# A helical minibinder for an Oscillospiraceae phage tail protein

How does a straight helix grip a surface of short strands and loops, where greasy side chains lie among glycines and exposed backbone? Nonpolar groups need covering, while any polar group that gives up its water needs a new partner. This is the problem posed by a site on a phage tail protein from Oscillospiraceae (the sequence may represent one domain), approached here with a 71-residue minibinder. The structures are computer models, so every effect on binding is a prediction, not a measurement.

Target sequence: MQVGCFGGLVFSVDSNKVFTMQDIQGSTGSDWATHNTINGKPKSELTGQKLKAYKFTVTLDAQYGVKPREMLANIQRMAEEGTVDYLIIGSDPVGMCLFKLTDASDAWDCVAAGGRLVRCKIDLSFEEYA

Starting binder: SNKLRKLAALQRQRRRVQARIADVEAEMAAIEAAEDLDEDAEIELREDRNYIELLQEAISILDKYIERLRA

Here is the predicted structure of the unmutated complex.
Amino acid sequence: MQVGCFGGLVFSVDSNKVFTMQDIQGSTGSDWATHNTINGKPKSELTGQKLKAYKFTVTLDAQYGVKPREMLANIQRMAEEGTVDYLIIGSDPVGMCLFKLTDASDAWDCVAAGGRLVRCKIDLSFEEYA
Amino acid sequence: SNKLRKLAALQRQRRRVQARIADVEAEMAAIEAAEDLDEDAEIELREDRNYIELLQEAISILDKYIERLRA
């Protein structure tokens, strides 16, 4: 079974489950400086490492026993507080570093009478906490 | 140290996941104690069992990483 885990929240990686993570994207990089030379190509030097970033979408659906409004509120609180934890996707932590939850963007897919949230998707963004 | 900070974060996350298991187990117990178990209640119990399995897998992964970091 493949899982996603952050801040005590646990998501399924399998496509047929309620807390399925989708569209997982990662970014890793470095900073370089280029110096001109008189008679040749410029030279490059590594000056630093960029903070790692990850983002993905999770789906919350009440049809399968999930309470989407309560879960969304919890995720929003974590993003506002700047929660820092390991980000686990599958059987291993992503990178060997802590991540901060920097953004949670929600899209309400289905709202029942009385404004009850039935299904939403949340785009989550994480950045390395060094 | 950086290692101590990482270990504390993993242990905190493990505690949160364990607390979540307890919450789901309490919800299941309340549903099972109800005198009228309809089709919706049976679906919710099945989904709760599936979620507990996912949470338990997360505990197993966290424990392995905690052990590795301590070594």
């Amino acid at each position: 079974m493949q899982v996603g885990c952050f801040g005590g929240l646990v998501f399924s990686v399998d496509s047929n489950k309620v807390f399925t993570m989708q569209d997982i994207q990662g970014s890793t990089g470095s900073d370089w400086a280029t110096h001109n030379t008189i008679n040749g190509k410029p030279k490059s030097e590594l000056t630093g490492q960029k903070l790692k970033a990850y983002k993905f979408t999770v789906t919350l659906d009440a049809q399968y026993g999930v309470k989407p409004r309560e879960m969304l509120a919890n995720i929003q609180r974590m993003a506002e507080e700047g929660t820092v934890d390991y980000l686990i996707i599958g059987s291993d932590p992503v990178g060997m570093c802590l991540f901060k939850l920097t953004d949670a963007s929600d899209a309400w897919d289905c709202v029942a009478a009385g404004g009850r949230l039935v299904r939403c998707k949340i785009d989550l963004s994480f950045e390395e906490y060094a | 140290s950086n290692k101590l900070r990482k270990l504390a974060a993993l242990q905190r996350q493990r505690r949160r996941v364990q607390a979540r298991i307890a919450d789901v187990e309490a919800e299941m117990a309340a549903i099972e104690a109800a005198e009228d178990l309809d089709e919706d209640a049976e679906i919710e119990l099945r989904e709760d069992r599936n979620y507990i399995e996912l949470l338990q897998e997360a505990i197993s992964i966290l424990d392995k990483y905690i052990e590795r970091l301590r070594a």

At the start, binder helix 1 runs along target residues C5 to G8, D85 and Y86. Helix 2 covers the target's strand residues V3 and V10 and continues toward its loop residues I88, P93 and M96. Mutations always refer to the binder. Each mutant is made from, and compared with, the reference: the best design so far, initially the starting binder.

## The Y86 region and the face of helix 2

The mutant with K6M and A9W is expected to be a weaker binder. In the reference, K6 lies against target Y86 and hydrogen-bonds to the backbone of target M96, while A9 just grazes target D85 and L98. The mutant cannot be placed reliably on the target. Tryptophan may be too bulky here, though the two mutations are not separated.

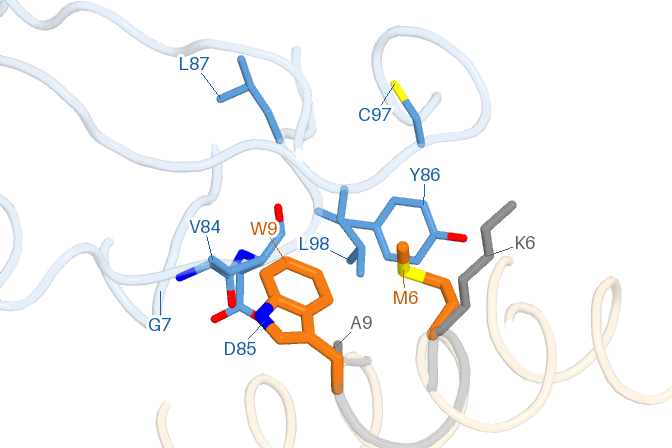
K6M and A9W laid onto the reference pose near target D85, Y86 and L98, with old side chains in gray, new ones in orange and target residues in blue. Only one of the repeated predictions is pictured each time, with dashes for its possible hydrogen bonds; some don't hold up in repeat predictions, and the text doesn't count them.

With A58L and Y65S, the design is predicted to bind more weakly. A58 sits against target V10, and Y65 covers target P93 and M96. The mutant's position is uncertain, but leucine could crowd the strand, and serine offers little to a nonpolar patch.

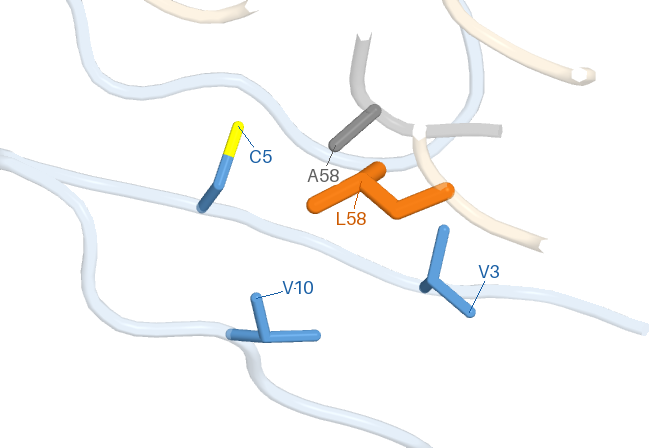
A58L beside target V3, C5 and V10.

E47K with Y65V comes out ahead in the prediction. E47 hardly reaches the target, whereas K47 lies along the target's Q63, Y64 and G65 and hydrogen-bonds to the backbone of its A62, a natural role for a long side chain ending in an amine. V65 keeps target P93 but gives up M96. Nearby, binder R68 gains a hydrogen bond to the target's S91 backbone and a salt bridge with its D92, perhaps because valine lets the helix settle closer. Either mutation could be responsible, and both enter the reference.

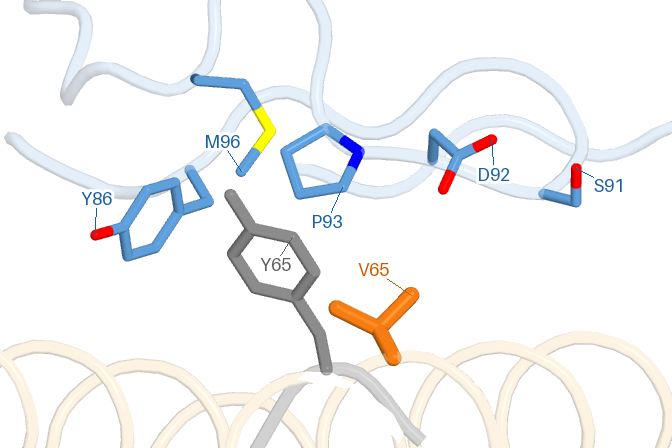
Y65V near target S91, D92, P93 and M96.

Combining K6M with L54Q leaves predicted binding about the same. M6 retains the contact with target Y86 and adds target M96. L54 touches the target's V3, V10, S12 and V18; glutamine keeps V10 and V18 and hydrogen-bonds to the V18 backbone, but lets go of the others. A gain and a loss may be cancelling. Neither mutation is kept.

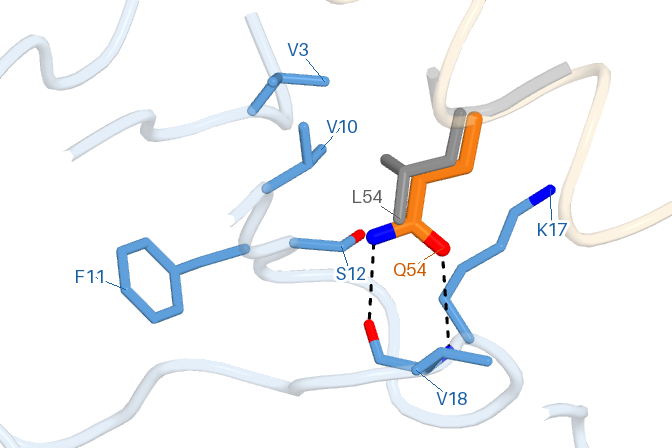
L54Q among target V3, V10, S12 and V18.

## The V10 strand and the glycine loop

The V17Q and L54I mutant is far less likely to bind, by the model. V17 and L54 both meet target V10, with V17 also resting against target G8, and the mutant finds no convincing placement. A polar amide at 17 may suit this nonpolar contact poorly, and isoleucine's branch near the backbone may not reproduce the fit of leucine.

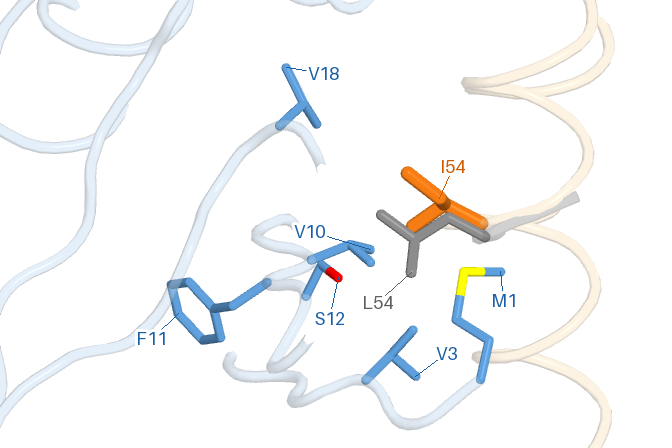
L54I near target V3, V10, S12 and V18.

K6A together with Q13R is expected to be a much weaker binder. Q13 hydrogen-bonds to target D85 and to the backbone of target F6 and G7, and K6 leans on target Y86. The model gives no dependable arrangement for the mutant. Arginine is longer than glutamine and its side chain only donates hydrogen bonds, so it probably cannot fill the same role; alanine also offers Y86 less surface.

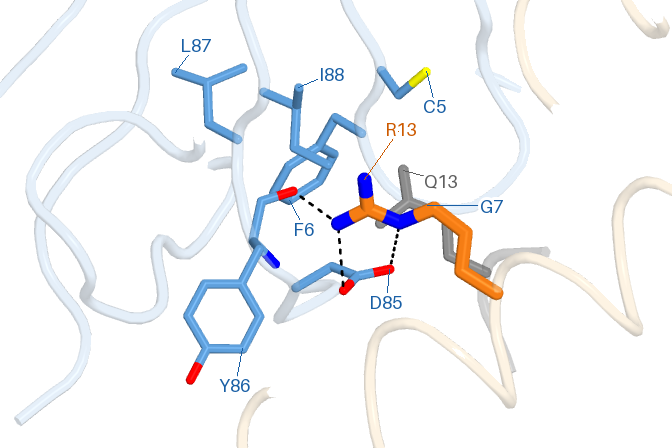
Q13R beside target F6, G7, D85 and Y86.

K6M on its own is predicted to bind more tightly. Methionine touches both Y86 and M96 of the target, where lysine now touches only Y86. A flexible, uncharged side chain plausibly suits this aromatic and sulfur-containing patch, enough to outweigh contacts lost by binder L10 and Q13. K6M joins the reference. The result also suggests that L54Q offsets this benefit when the two are paired.

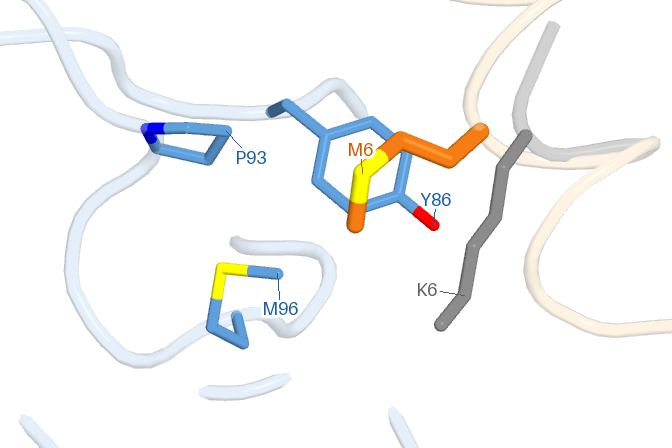
K6M next to target Y86, P93 and M96.

A9V plus L55I falls behind in the prediction. Valine meets target Y86 just as alanine does, while isoleucine at 55 all but loses leucine's contact with target V10. Binder Q13 and R16 also loosen from the target's G7 and G8. Both new residues branch near the backbone, which helices tend to disfavor, and this may add to the cost.

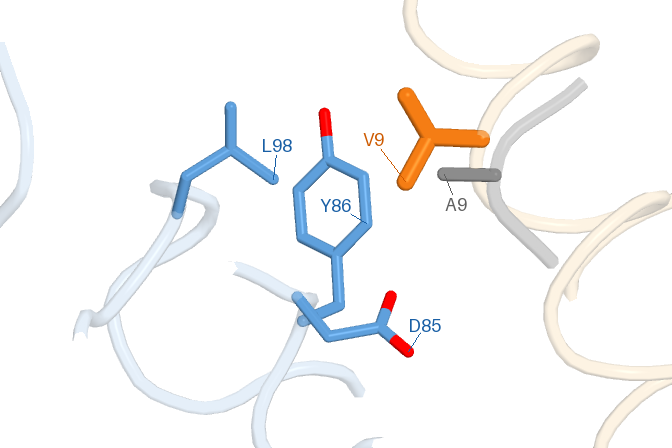
A9V near target D85, Y86 and L98.

With L55F and E57M, the design is predicted to bind much more weakly. The partners are unchanged: target V10 for position 55, and target M1 and V3 for position 57. Binder Q13 trades its hydrogen bond with target D85 for one to the target's F6 backbone. These contacts do not explain so large a drop.

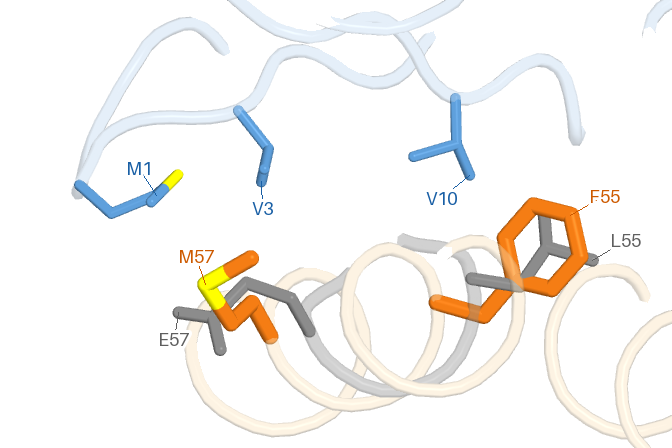
L55F and E57M beside target M1, V3 and V10.

## The D85 to P93 stretch and its neighbors

R16M paired with I61L is expected to be a stronger binder. M16 lies against target G7 and G8, giving up arginine's salt bridge with target D85 and its hydrogen bond to the G7 backbone. I61 touches only target V3, while L61 also reaches the target's I88, G90 and S91. Broader nonpolar coverage seems to outweigh the lost polar bonds, although each mutation's share is unknown. Both are carried forward.

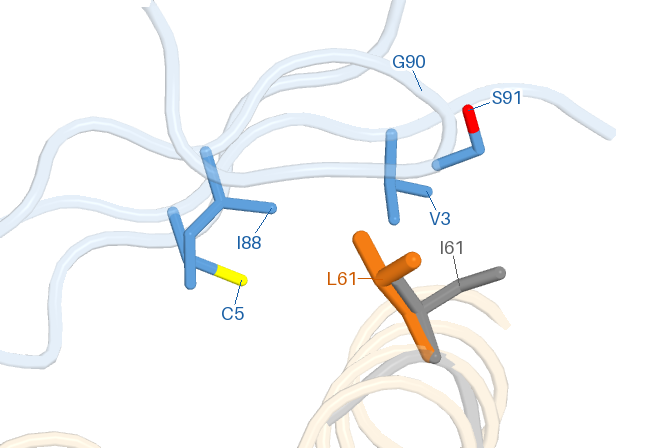
I61L among target V3, I88, G90 and S91.

The R5V and Q13M mutant is less likely to bind, by the model. Position 5 only brushes target Y86 with either side chain. M13 stays against target G7 and D85 but loses glutamine's hydrogen bonds to D85 and to the backbone of target G7 and Y86. Leaving those polar groups covered but unpartnered is the likelier cause.

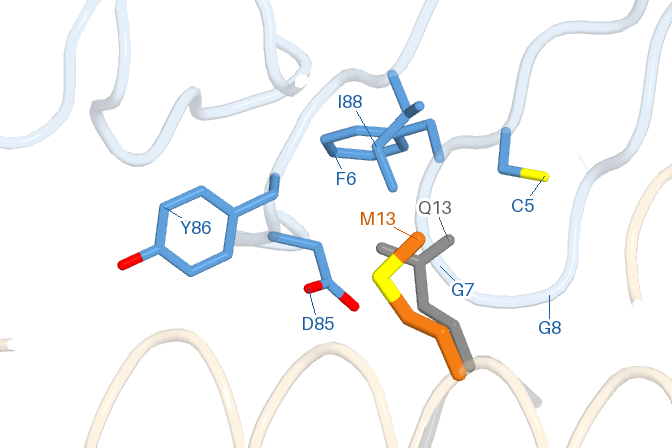
Q13M near target F6, G7, D85 and Y86.

M6W with K47S comes out far behind in the prediction. Tryptophan keeps target Y86 and M96 and even adds a hydrogen bond to Y86. Lysine's hydrogen bond to the target's A62 backbone and its contact with target G65 disappear; serine instead bonds to the backbone of target Q63 and touches Y64. Lost reach at 47 or excess bulk at 6 may matter, but the size of the effect is not evident from the contacts.

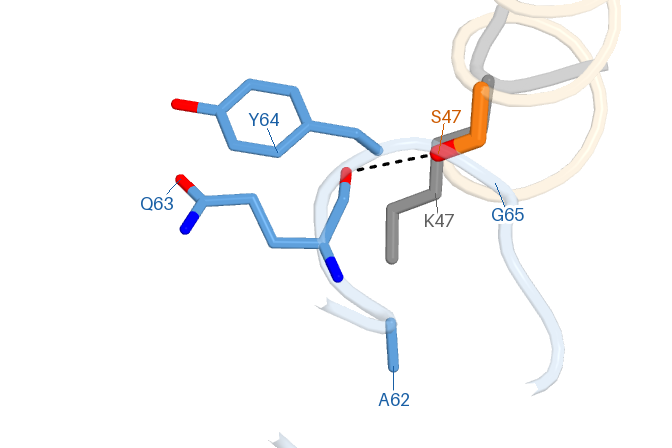
K47S beside target A62, Q63, Y64 and G65.

## The N-terminal strands and the Q63 loop

The design carrying E57S and A58G is predicted to bind more tightly. Serine touches target M1 and V3, where glutamate now touches only M1. Glycine gives up alanine's contact with target V10 and only skims the strands. Binder E53 and L54 gain target M1, though L54 leaves V3. Smaller residues may let helix 2 lie closer to this end of the target, despite glycine's usual cost to a helix. Both become part of the reference.

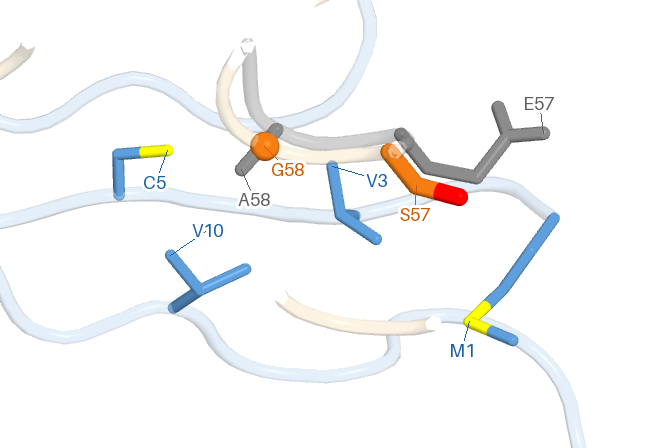
E57S and A58G facing target M1, V3, C5 and V10.

R12Y combined with G58W is expected to be a far weaker binder. Tyrosine cannot make R12's salt bridge with target D85, and tryptophan puts the largest side chain where glycine faces target V3, C5 and V10. No trustworthy complex emerges. As with A58L, crowding at 58 is a reasonable inference, though neither substitution appears alone.

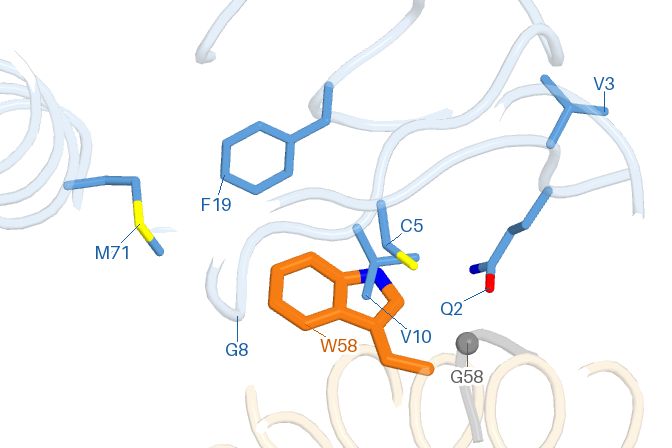
G58W near target V3, C5 and V10.

With K47Q and V65F, binding is less likely, by the model. Glutamine hydrogen-bonds to the target's Q63 backbone and touches its Y64, but loses G65. Phenylalanine keeps target P93 and adds target I88, while binder L10 loses I88. The ring may simply displace an existing contact, and removing the charge at 47 may also count.

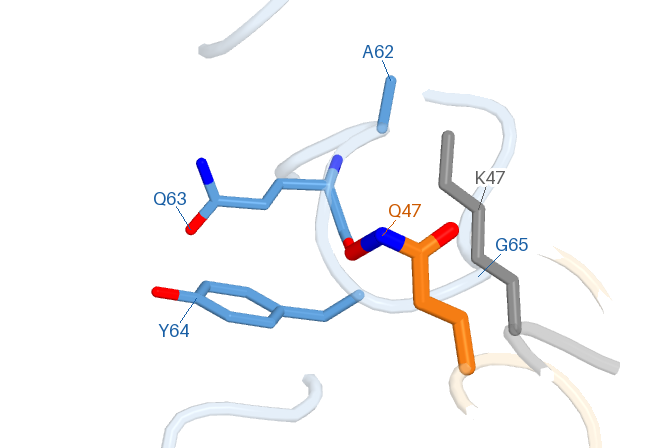
K47Q beside target A62, Q63, Y64 and G65.

The L54F and L62F mutant is predicted to bind more weakly. F54 gains target F11 and F19 but leaves target M1, and F62 touches target C5 as leucine does. Binder K47, E53 and S57 each lose a target contact, which suggests that the larger rings nudge helix 2 out of its seat.

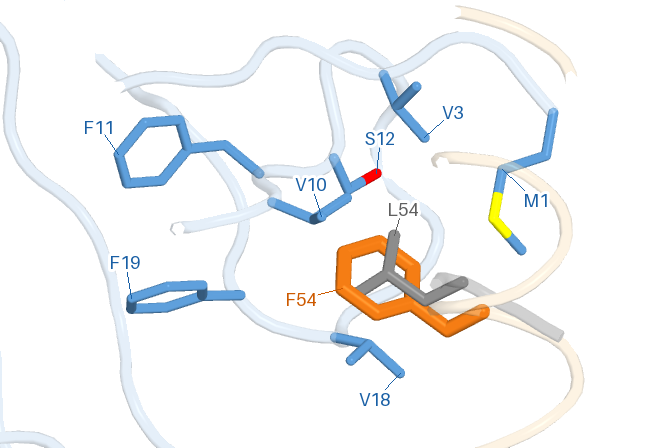
L54F among target M1, V10, F11, V18 and F19.

V17I with L61A comes out level in the prediction. Isoleucine meets target G8 and V10 as valine does. Alanine loses most of leucine's contact with target V3, I88 and S91, but binder K64 and V65 now reach S91, possibly compensating. The reference stays as it is.

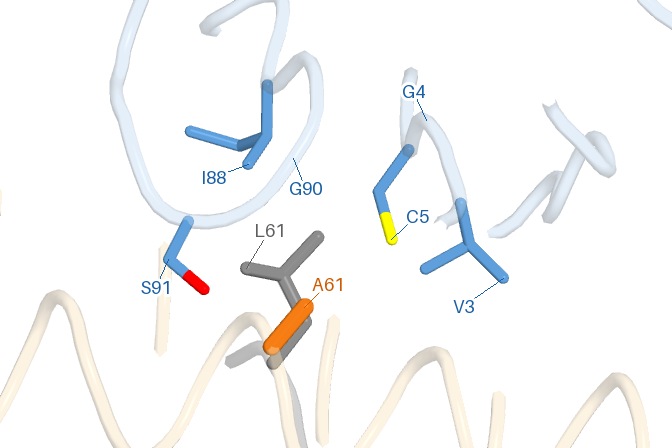
L61A near target V3, I88, G90 and S91.

Restoring the starting glutamates with K47E and S57E gives a design expected to be a weaker binder. E47 keeps target G65 but loses Q63, and its carboxylate cannot donate a hydrogen bond to the loop's backbone. E57 touches target M1 and V3 as serine does, but puts a charge against them, and binder E53 and L61 lose contacts. Either reversal could account for the decline.

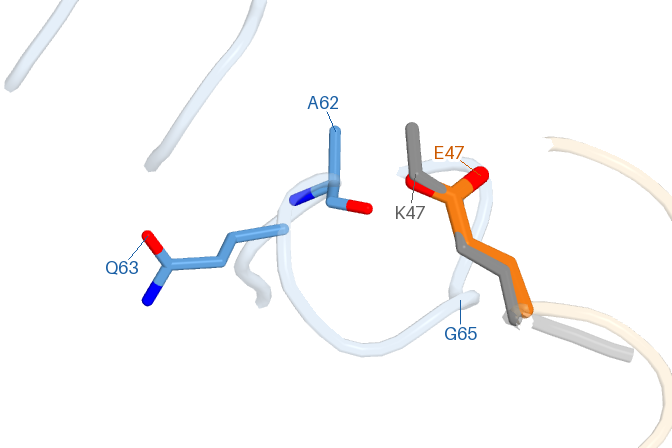
K47E beside target A62, Q63 and G65.

N2A and E53Q together make little difference to predicted binding. N2 only grazes target Y86, and alanine has no lasting contact. Position 53 touches target M1 as either acid or amide, so its charge appears unimportant. Neither mutation is kept.

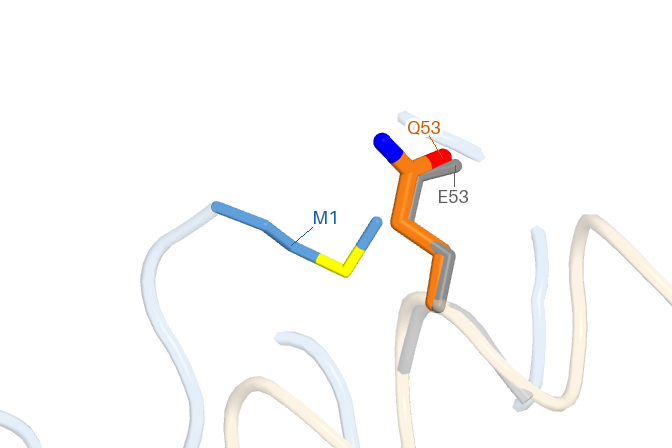
E53Q next to target M1.

## The whole interface

The best design carries K6M, R16M, E47K, E57S, A58G, I61L and Y65V. It is predicted to bind much more tightly than the starting binder, and its interface is modeled with confidence.

Final binder: SNKLRMLAALQRQRRMVQARIADVEAEMAAIEAAEDLDEDAEIELRKDRNYIELLQSGISLLDKVIERLRA

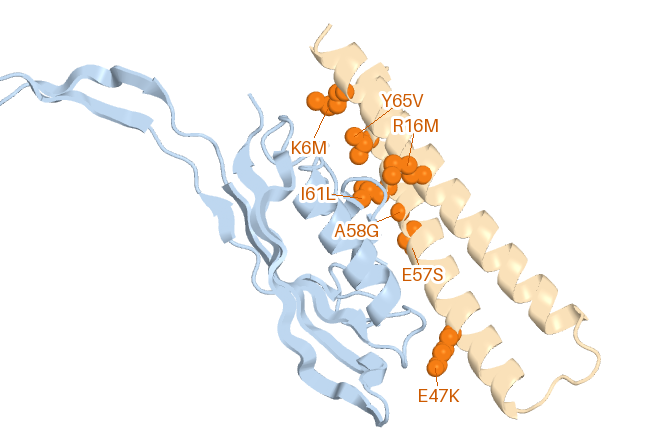
The final complex, with the target in pale blue, the binder in pale orange and side chains that differ from the start as orange spheres.

Because only K6M is tested alone, most preferences are inferred from pairs. On helix 1, the predictions favor methionine at 6 against target Y86 and M96, alanine at 9, and glutamine at 13 to pair with target D85 and the nearby backbone. Methionine at 16 and valine or isoleucine at 17 cover the target's glycine loop, while R12 supplies a salt bridge to target D85.

On helix 2, they favor leucines at 54, 55 and 62 over target V10 and C5, with small residues at 57 and 58 where the helix passes close to the strands. Leucine at 61 bridges target V3 and I88, although alanine is tolerated alongside V17I, and valine at 65 suits target P93. Long, positively charged side chains flank this nonpolar center: K47 at the target's Q63 loop and R68 at its D92.

The predictions argue against bulk at 58, aromatic replacements on the contact face, glutamate at 47 and 57, and replacing the amide at 13. This target appears to prefer a close fit of modest side chains, with its polar groups satisfied, over extra contacts from large ones.